The target is the bacterial regulatory protein RecX.

Target sequence: MKQAPRSQAPVGVCFVRGVDERRAIIRDAAVRLLARREHSRLELARKLGSRGHPDDLIEETVADLADDGLQSDDRFAQAFVRSALGRGQGPLRIRAGLAERGINSDIASTYFDLDADEWRERAASALYKRFGSAPVESRADWARRARFLAGRGFPSDVAAKVLGSLDRVP

Starting binder sequence: MSREERLFQEVWRFVKEQKRRSPSSSSKSIEELEEELVQMLKERGYLDEEIGMFFRSLLYEYLR

Modelled complex:
Amino acid sequence: MKQAPRSQAPVGVCFVRGVDERRAIIRDAAVRLLARREHSRLELARKLGSRGHPDDLIEETVADLADDGLQSDDRFAQAFVRSALGRGQGPLRIRAGLAERGINSDIASTYFDLDADEWRERAASALYKRFGSAPVESRADWARRARFLAGRGFPSDVAAKVLGSLDRVP
Amino acid sequence: MSREERLFQEVWRFVKEQKRRSPSSSSKSIEELEEELVQMLKERGYLDEEIGMFFRSLLYEYLR
């Protein structure tokens, strides 16, 4: 007849349950973050790491949440792009934000199903919101508007089509 | 990745690094930051024409 485990928390029992308790704590923290919004795998791991949790347990937990469908890089990327487009950002800035959060260029490209005319329309809308309907009045004004579009992450060919050639500015 | 996208990524990384530094260690003016960025990009082989449009735009976005 084998002896029952020590009944009231011997150190060995607590040590074994300590690892399982740490995993549960990490999972609970991760679920709370995901309940607020989607997170990329990389962003979620970084936030958990900043809270002092061991990297190996974080990686296991985040992998499990991804397998369960609670964490999804695909859903994160969709939400990120939607929000960035709503803020008037262009494709260069959106790609940079996704890459920073671990969404490589292959996955990023699947969320940018906008053609050149659509990017031009979005650039024109952003420009109108910032500068109104006034025409470009000088080379300095053209440069100021081009800088704004570049900062929003619009490619130079898109900006040139919206602003017109610099040679045509008074 | 296009050359223009690489340039954007370089400038973006530079701007984010400046934001991460402490205020006392990052008391440089925007003009000083511009000079550092331009020098870095020239060392990496970007042309003056490529640099002049992009770096100012991203620095302004950083300042809002």
């Amino acid at each position: 007849m084998k002896q029952a485990p020590r009944s009231q928390a011997p150190v060995g029992v607590c040590f074994v349950r300590g690892v399982d308790e740490r995993r549960a704590i990490i999972r609970d923290a991760a679920v709370r973050l995901l309940a607020r919004r989607e997170h990329s795998r990389l962003e979620l791991a970084r936030k958990l790491g900043s809270r002092g949790h061991p990297d190996d347990l974080i990686e296991e937990t985040v992998a499990d949440l991804a397998d369960d469908g609670l964490q999804s890089d695909d859903r994160f990327a969709q939400a990120f792009v939607r929000s960035a487009l709503g803020r008037g950002q262009g494709p260069l800035r959106i790609r940079a934000g996704l890459a920073e959060r671990g969404i490589n260029s292959d996955i990023a490209s699947t969320y940018f199903d906008l053609d050149a005319d659509e990017w031009r329309e979005r650039a024109a809308s952003a420009l109108y919101k910032r500068f109104g309907s006034a025409p470009v009045e000088s080379r300095a004004d053209w440069a100021r508007r081009a800088r704004f579009l570049a900062g929003r992450g619009f490619p130079s060919d898109v900006a040139a089509k919206v602003l017109g050639s610099l040679d045509r500015v008074p | 990745m296009s050359r223009e996208e690489r340039l954007f990524q370089e400038v973006w990384r530079f701007v984010k690094e400046q934001k991460r530094r402490s205020p006392s260690s990052s008391s440089k003016s925007i003009e000083e930051l511009e000079e550092e960025l331009v020098q870095m990009l020239k060392e990496r082989g970007y042309l003056d024409e490529e640099i002049g449009m992009f770096f100012r735009s991203l620095l302004y976005e950083y300042l809002r």

All structures and effects described here come from computational predictions scored at the binding interface, not from measurements.

The first mutant pairs R56M with S57R in the binder's third helix. Arg56 has no steady contact with RecX, while Ser57 lies against the target's Arg147 and hydrogen bonds to its backbone. The pair is predicted to be damaging, so the starting design remains the parent sequence, the best so far. The mutant cannot be placed on the target with confidence. A long, positive side chain at 57 may crowd and repel the target's arginine.

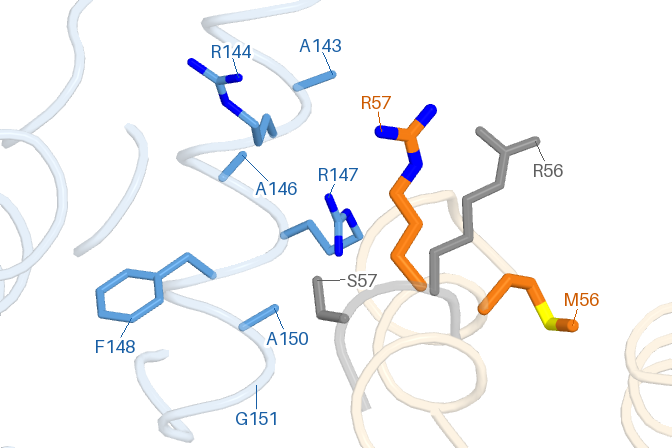
S57R and R56M near the target's Arg147, Phe148 and Ala150, with old side chains gray, new ones orange and target residues blue. These views use one predicted model apiece and draw its polar contacts as dashes; the text follows the consensus of the predictions, so the two can differ.

Next come W12N and E61D. Trp12, in the binder's first helix, covers the target's Arg93 and Ala96, whereas Glu61 in the third only grazes the target's Phe148. Computed binding goes down, and no reliable complex emerges. The likelier cause is position 12, where a small polar amide cannot replace the broad surface of an indole ring.

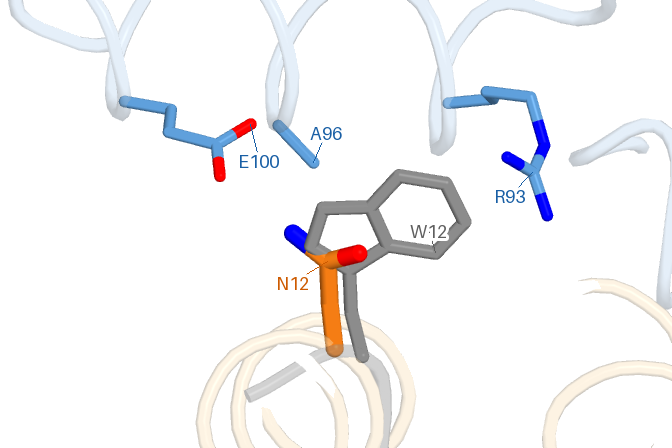
W12N with the target's Arg93, Ala96 and Glu100.

E4Q, M53Y and E61D are made together. Glu4, near the start of the first helix, rests on the target's Leu92 and Pro155 and hydrogen bonds to both the backbone and side chain of its Ser156. Met53, in the third helix, brushes the target's Arg147, and Glu61 is similarly peripheral. This mutant is predicted to bind far worse, with an uncertain position on RecX. Glutamine keeps glutamate's shape but loses its charge, which may weaken those hydrogen bonds.

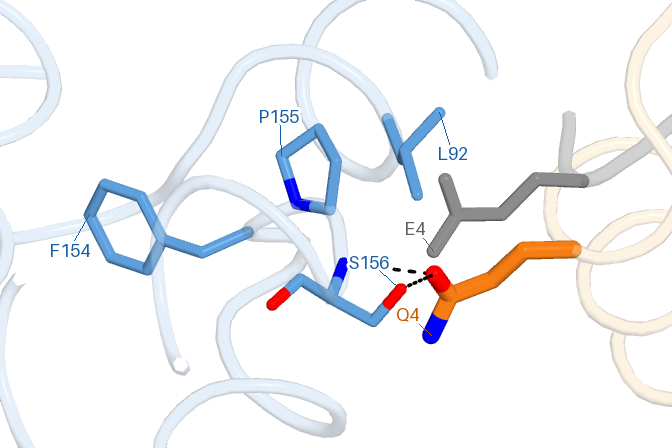
E4Q beside the target's Leu92, Pro155 and Ser156.

Another mutant combines E4M, F8L, Q9E and E61A. Alongside the hydrogen-bonding Glu4 and the marginal Glu61, it changes Phe8, which nestles among the target's Leu92, Arg93, Ala96 and Gly153, and Gln9, which touches the target's Ala96. It is far inferior by the score and has no dependable binding mode. Methionine lacks the carboxylate and leucine is smaller than the ring it replaces, so two neighboring anchors may be weakened at once.

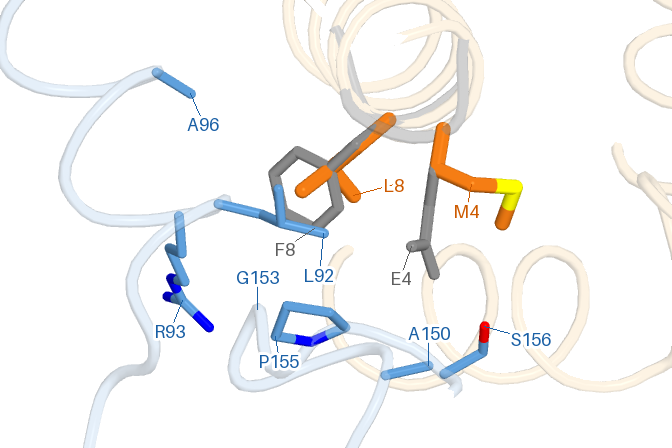
F8L and E4M, overlaid on the parent pose, with the target's Leu92, Ala96, Gly153 and Ser156.

E4N, Q9M and Y60W alter the binder's contacts with the target's Ser156 and Ala96, plus Tyr60, a third-helix residue with no lasting partner. Computed binding falls sharply, and the new contacts cannot be trusted. Asparagine can hydrogen bond, but it is neutral and shorter than glutamate, so it may not reach the serine.

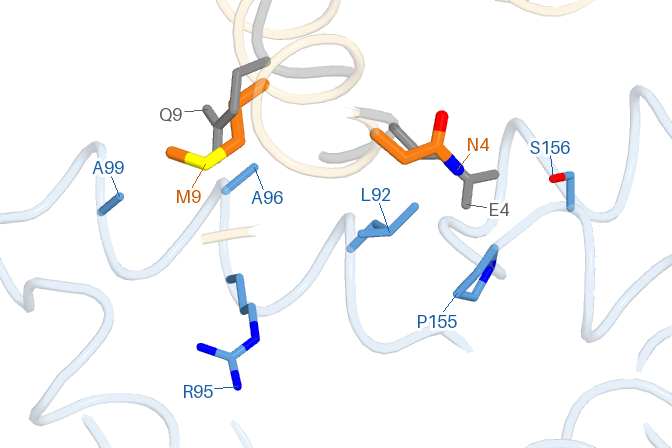
E4N and Q9M near the target's Leu92, Ala96 and Ser156.

E4W is paired with K16Q. Glu4 bonds to the target's Ser156, and Lys16, farther along the first helix, forms a salt bridge with the target's Glu100. The prediction is for worse binding, without a well-defined complex. Both swaps remove a charged group that had a partner, and either could account for the decline.

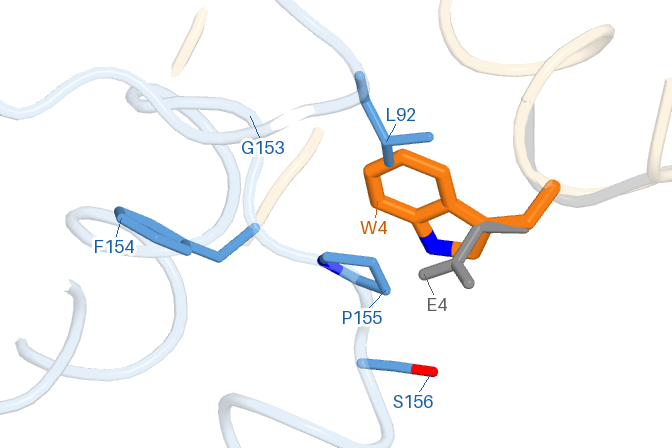
E4W, overlaid on the parent pose, by the target's Leu92, Pro155 and Ser156.

E4P, W12R, F54I and L58M span both contacting helices. Besides Glu4 at the target's Ser156 and Trp12 at its Arg93, they replace Phe54 and Leu58, which lie on the target's Ala150 and Gly151, respectively. The combination is predicted to be severely damaging and leaves the docking unresolved. Proline offers no hydrogen-bonding side chain, and arginine at 12 would bring positive charge toward an arginine on RecX.

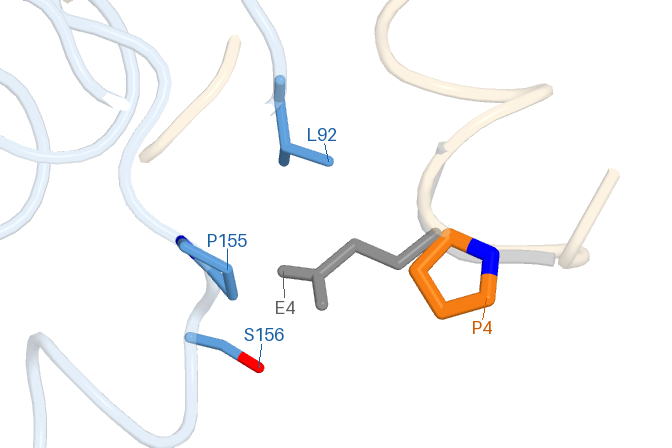
E4P, overlaid on the parent pose, with the target's Leu92, Pro155 and Ser156.

K16R and L58F change the binder's lysine that pairs with the target's Glu100 and its leucine over the target's Gly151. They are predicted to be tolerated, scoring about level with the parent sequence, which is retained. Arg16 still touches Glu100 but loses the salt bridge and approaches the like-charged Arg101 of RecX. Phe58 keeps the contact with Gly151, and the binder's Glu4 now also packs against Ser156. The salt bridge appears dispensable, unless the other changes compensate.

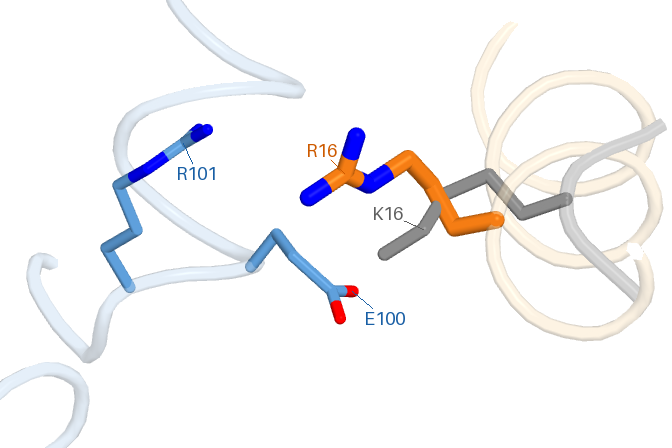
K16R next to the target's Glu100 and Arg101.

E5D, F8L and F54L each shorten a contacting side chain. Glu5, in the first helix, touches the target's Leu92 and forms a salt bridge with its Arg95, while Phe8 and Phe54 cover the target's Ala96 and Ala150, respectively. Computed binding drops steeply, and no convincing complex remains. Alanines and glycines provide little bulk of their own, so this surface may depend on large binder side chains for close packing.

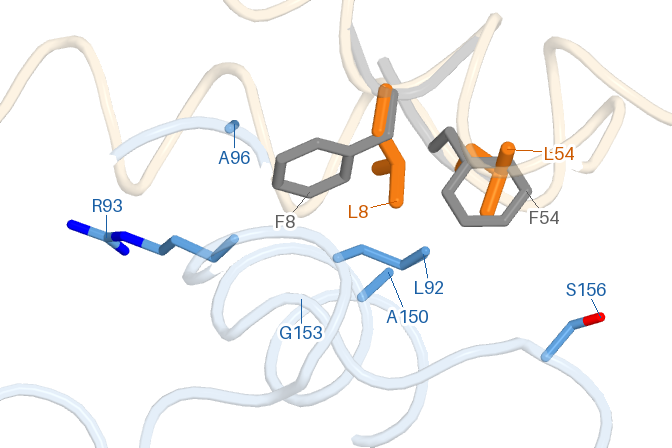
F8L and F54L, overlaid on the parent pose, with the target's Leu92, Ala96, Ala150 and Gly153.

With E4L and R56E, one swap falls on the partner of the target's Ser156 and the other on an arginine without a steady contact. The mutant is predicted to bind much worse, and its placement is unreliable. Leucine could plausibly pack on the target's Leu92 and Pro155, but it cannot supply glutamate's hydrogen bonds.

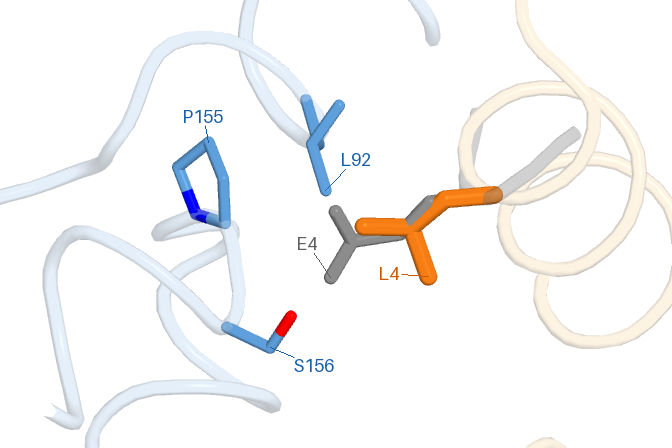
E4L, overlaid on the parent pose, near the target's Leu92, Pro155 and Ser156.

E4V, Q9M, M53I and R56W put hydrophobic residues at all their positions. Glu4 is the most engaged, at the target's Ser156. Gln9 touches the target's Ala96, Met53 skims its Arg147, and Arg56 has no regular partner. By the score this mutant is greatly inferior, with no clear binding mode. Losing the carboxylate is again a suspect, and beta-branched valine and isoleucine also tend to suit helices less well.

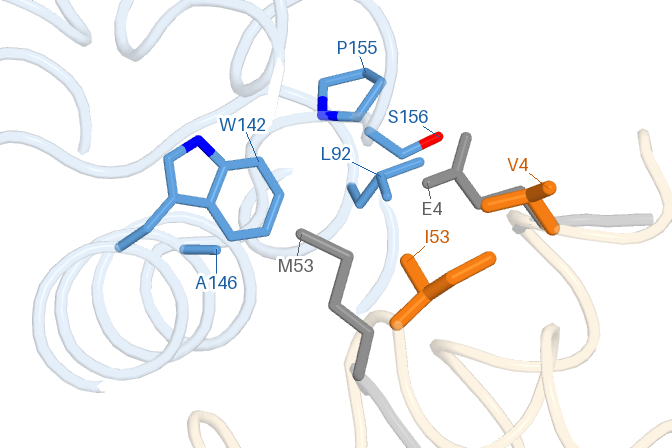
M53I and E4V, overlaid on the parent pose, with the target's Leu92, Ala146 and Ser156.

E4R and F54L change the glutamate at the target's Ser156 and the ring on its Ala150. Together they are predicted to be highly damaging, and the binder finds no settled position. Arginine donates hydrogen bonds where glutamate accepts them, so it is probably a poor match for the serine's backbone NH. The smaller leucine may add to the loss.

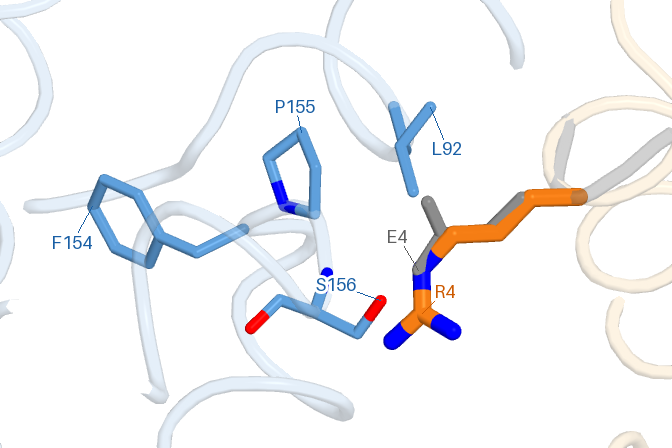
E4R, overlaid on the parent pose, beside the target's Leu92, Pro155 and Ser156.

R21K and S29T lie in a binder loop, and the accompanying Y60D lies in the third helix. None of the original residues contacts RecX consistently. Computed binding is essentially unchanged, and the swaps are not kept. The replacements make no steady contacts either. The salt bridge from the binder's Glu5 to the target's Arg95 disappears, which suggests that it is not critical.

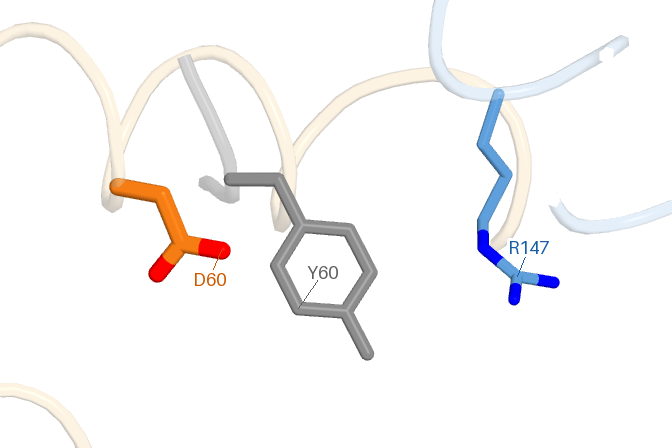
Y60D with the target's Arg147.

W12Y and Y62E replace the indole over the target's Arg93 and Ala96 and a third-helix tyrosine with no stable partner. This mutant is predicted to bind far better and becomes the parent sequence. Tyr12 lies along the target's Ala96, Gly97 and Glu100 and hydrogen bonds to its Arg101, while Glu62 forms a salt bridge with its Arg93. The binder's Leu58 also reaches Arg93, and its Ser57 loses packing on the target's Arg147. Tyrosine keeps an aromatic face while adding a hydroxyl, and glutamate complements a positive charge, so either or both may drive the gain.

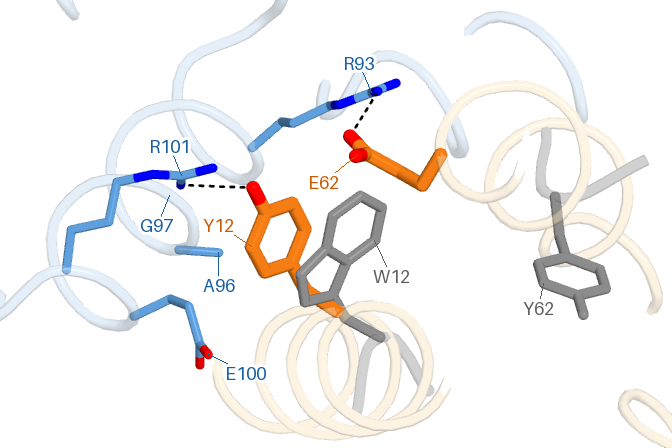
W12Y and Y62E among the target's Arg93, Ala96, Gly97, Glu100 and Arg101.

R13A, F54Y and S57A are made on this new background. Arg13, in the first helix, only grazes the target's Glu100. Phe54 rests on the target's Arg147 and Ala150, and Ser57 now just brushes its Arg147, Phe148 and Gly151. The set is predicted to be advantageous and is carried forward. Ala57 packs against Arg147 and Ala150, Tyr54 retains only a light touch on Ala150, and Ala13 has no steady contact. The binder's Met53 and Glu61 gain packing on Ala150 and Gly151, respectively. Its Tyr12 switches hydrogen bonding from the target's Arg101 to Glu100, and its Leu58 leaves the target's Arg93. A small, helix-favoring alanine at 57 may let the third helix sit closer.

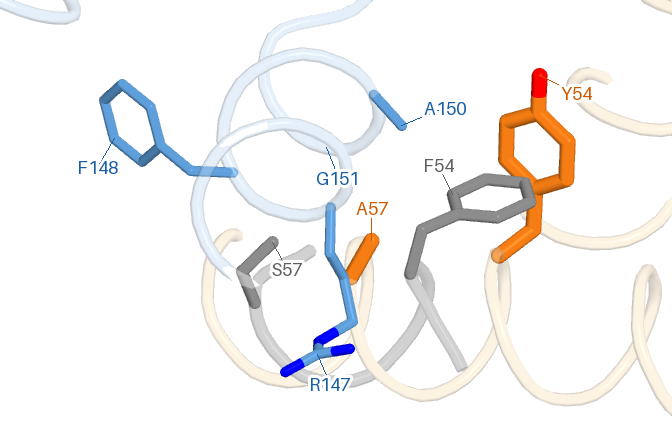
S57A and F54Y against the target's Arg147, Phe148, Ala150 and Gly151.

Q9F, Y12A, M53W and A57K follow. Gln9 and Tyr12 both touch the target's Ala96, with the tyrosine extending to its Gly97 and Glu100. Met53 and Ala57 share the target's Arg147 and Ala150. Computed binding goes down heavily, leaving no credible complex, and the parent sequence stands. Alanine strips away the ring at 12, and lysine at 57, like the earlier arginine, may be too long and too positive for its site.

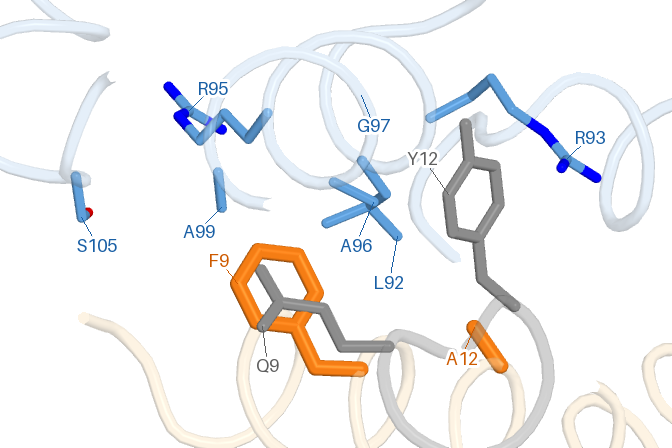
Y12A and Q9F near the target's Arg93, Ala96, Gly97 and Ser105.

F8Y, Q9E, S29T and M53F are combined. Phe8 sits among the target's Leu92, Arg93, Ala96 and Gly153, Gln9 touches its Ala96, and Met53 lies on its Arg147 and Ala150. Ser29 has no steady contact. The mutant is superior by the score and becomes the parent sequence. Tyr8 preserves the ring's packing and adds hydrogen bonds to the target's backbone at Ala150, Gly151 and Gly153. Glu9 gains a hydrogen bond to the target's Ser105, Phe53 extends onto its Ala146, and Thr29 remains unengaged. Elsewhere, the binder's Arg20 forms a salt bridge with the target's Glu100, and its Tyr54 settles on Ala150. Tyr12 trades its hydrogen bond to Glu100 for one to the target's Arg101 and packs on its Arg93. Adding polar bonds without giving up packing probably helps, though no swap is isolated. Q9E also appeared in a much poorer mutant, where its companions may have been responsible.

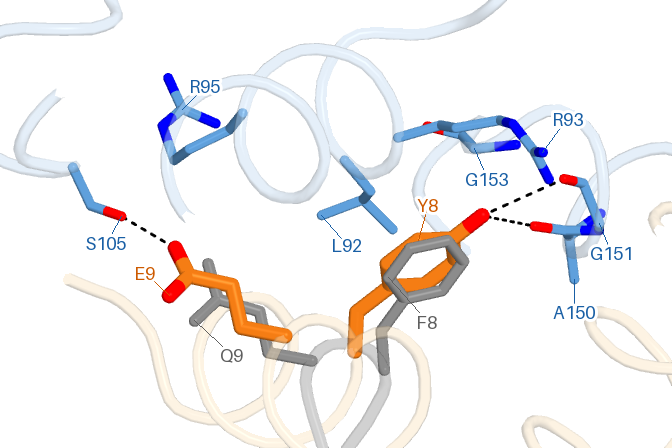
F8Y and Q9E with the target's Leu92, Ser105, Ala150, Gly151 and Gly153.

E4D, Y12T, R56D and A57S are then introduced. Glu4 still bonds to the target's Ser156, and Tyr12 stretches from its Arg93 to its Arg101. Arg56 skims the target's Arg147, and Ala57 packs on that arginine and Ala150. The mutant is predicted to bind far worse, with no trustworthy placement, and is dropped. Aspartate keeps the charge at 4 but may lack the reach, while threonine removes the aromatic surface at 12.

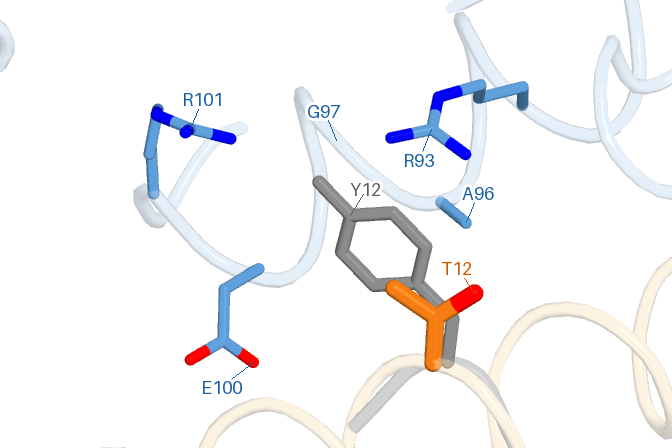
Y12T, overlaid on the parent pose, with the target's Arg93, Ala96, Gly97, Glu100 and Arg101.

The best design overall carries F8Y, Q9E, W12Y, R13A, S29T, M53F, F54Y, S57A and Y62E. It is predicted to bind far better than the start, and its modelled interface is confident.

Final sequence: MSREERLYEEVYAFVKEQKRRSPSSSSKTIEELEEELVQMLKERGYLDEEIGFYFRALLYEELR

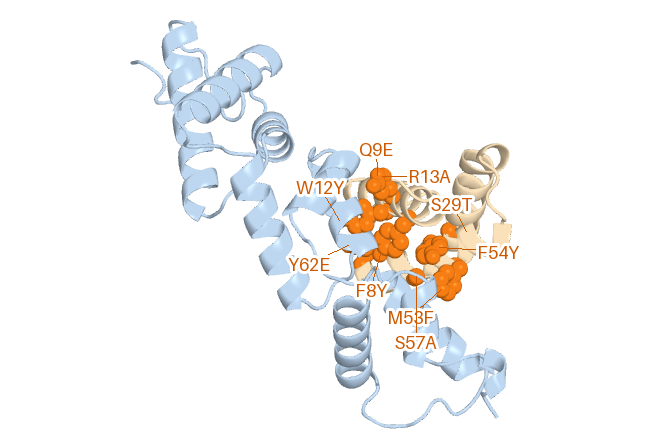
The final complex, with RecX pale blue, the binder pale orange and side chains that differ from the start as orange spheres.

The predictions favor a binder that meets RecX with its first and third helices. On the first, they favor glutamate at 4 for the target's Ser156. Every mutant replacing it scores worse, although each also carries other swaps. Positions 8 and 12 suit aromatic rings over the target's Leu92 to Gly97, especially tyrosines, whose hydroxyls can reach the backbone around its Gly151 and the side chain of its Arg101. On the third helix, the favored arrangement has rings at 53 and 54 and a small alanine at 57, covering the target's Ala146, Arg147 and Ala150.

Around this core, binder glutamates at 5, 61 and 62 pair with the target's Arg95, Arg152 and Arg93, respectively, and one at 9 bonds to its Ser105. The predictions argue against shrinking the rings at 8 and 12 or placing a long positive side chain at 57. Positive charge generally calls for care on this arginine-rich surface: the final binder's Lys16, Arg20 and Arg64 all lie near target arginines, even though Arg20 also pairs with the target's Glu100.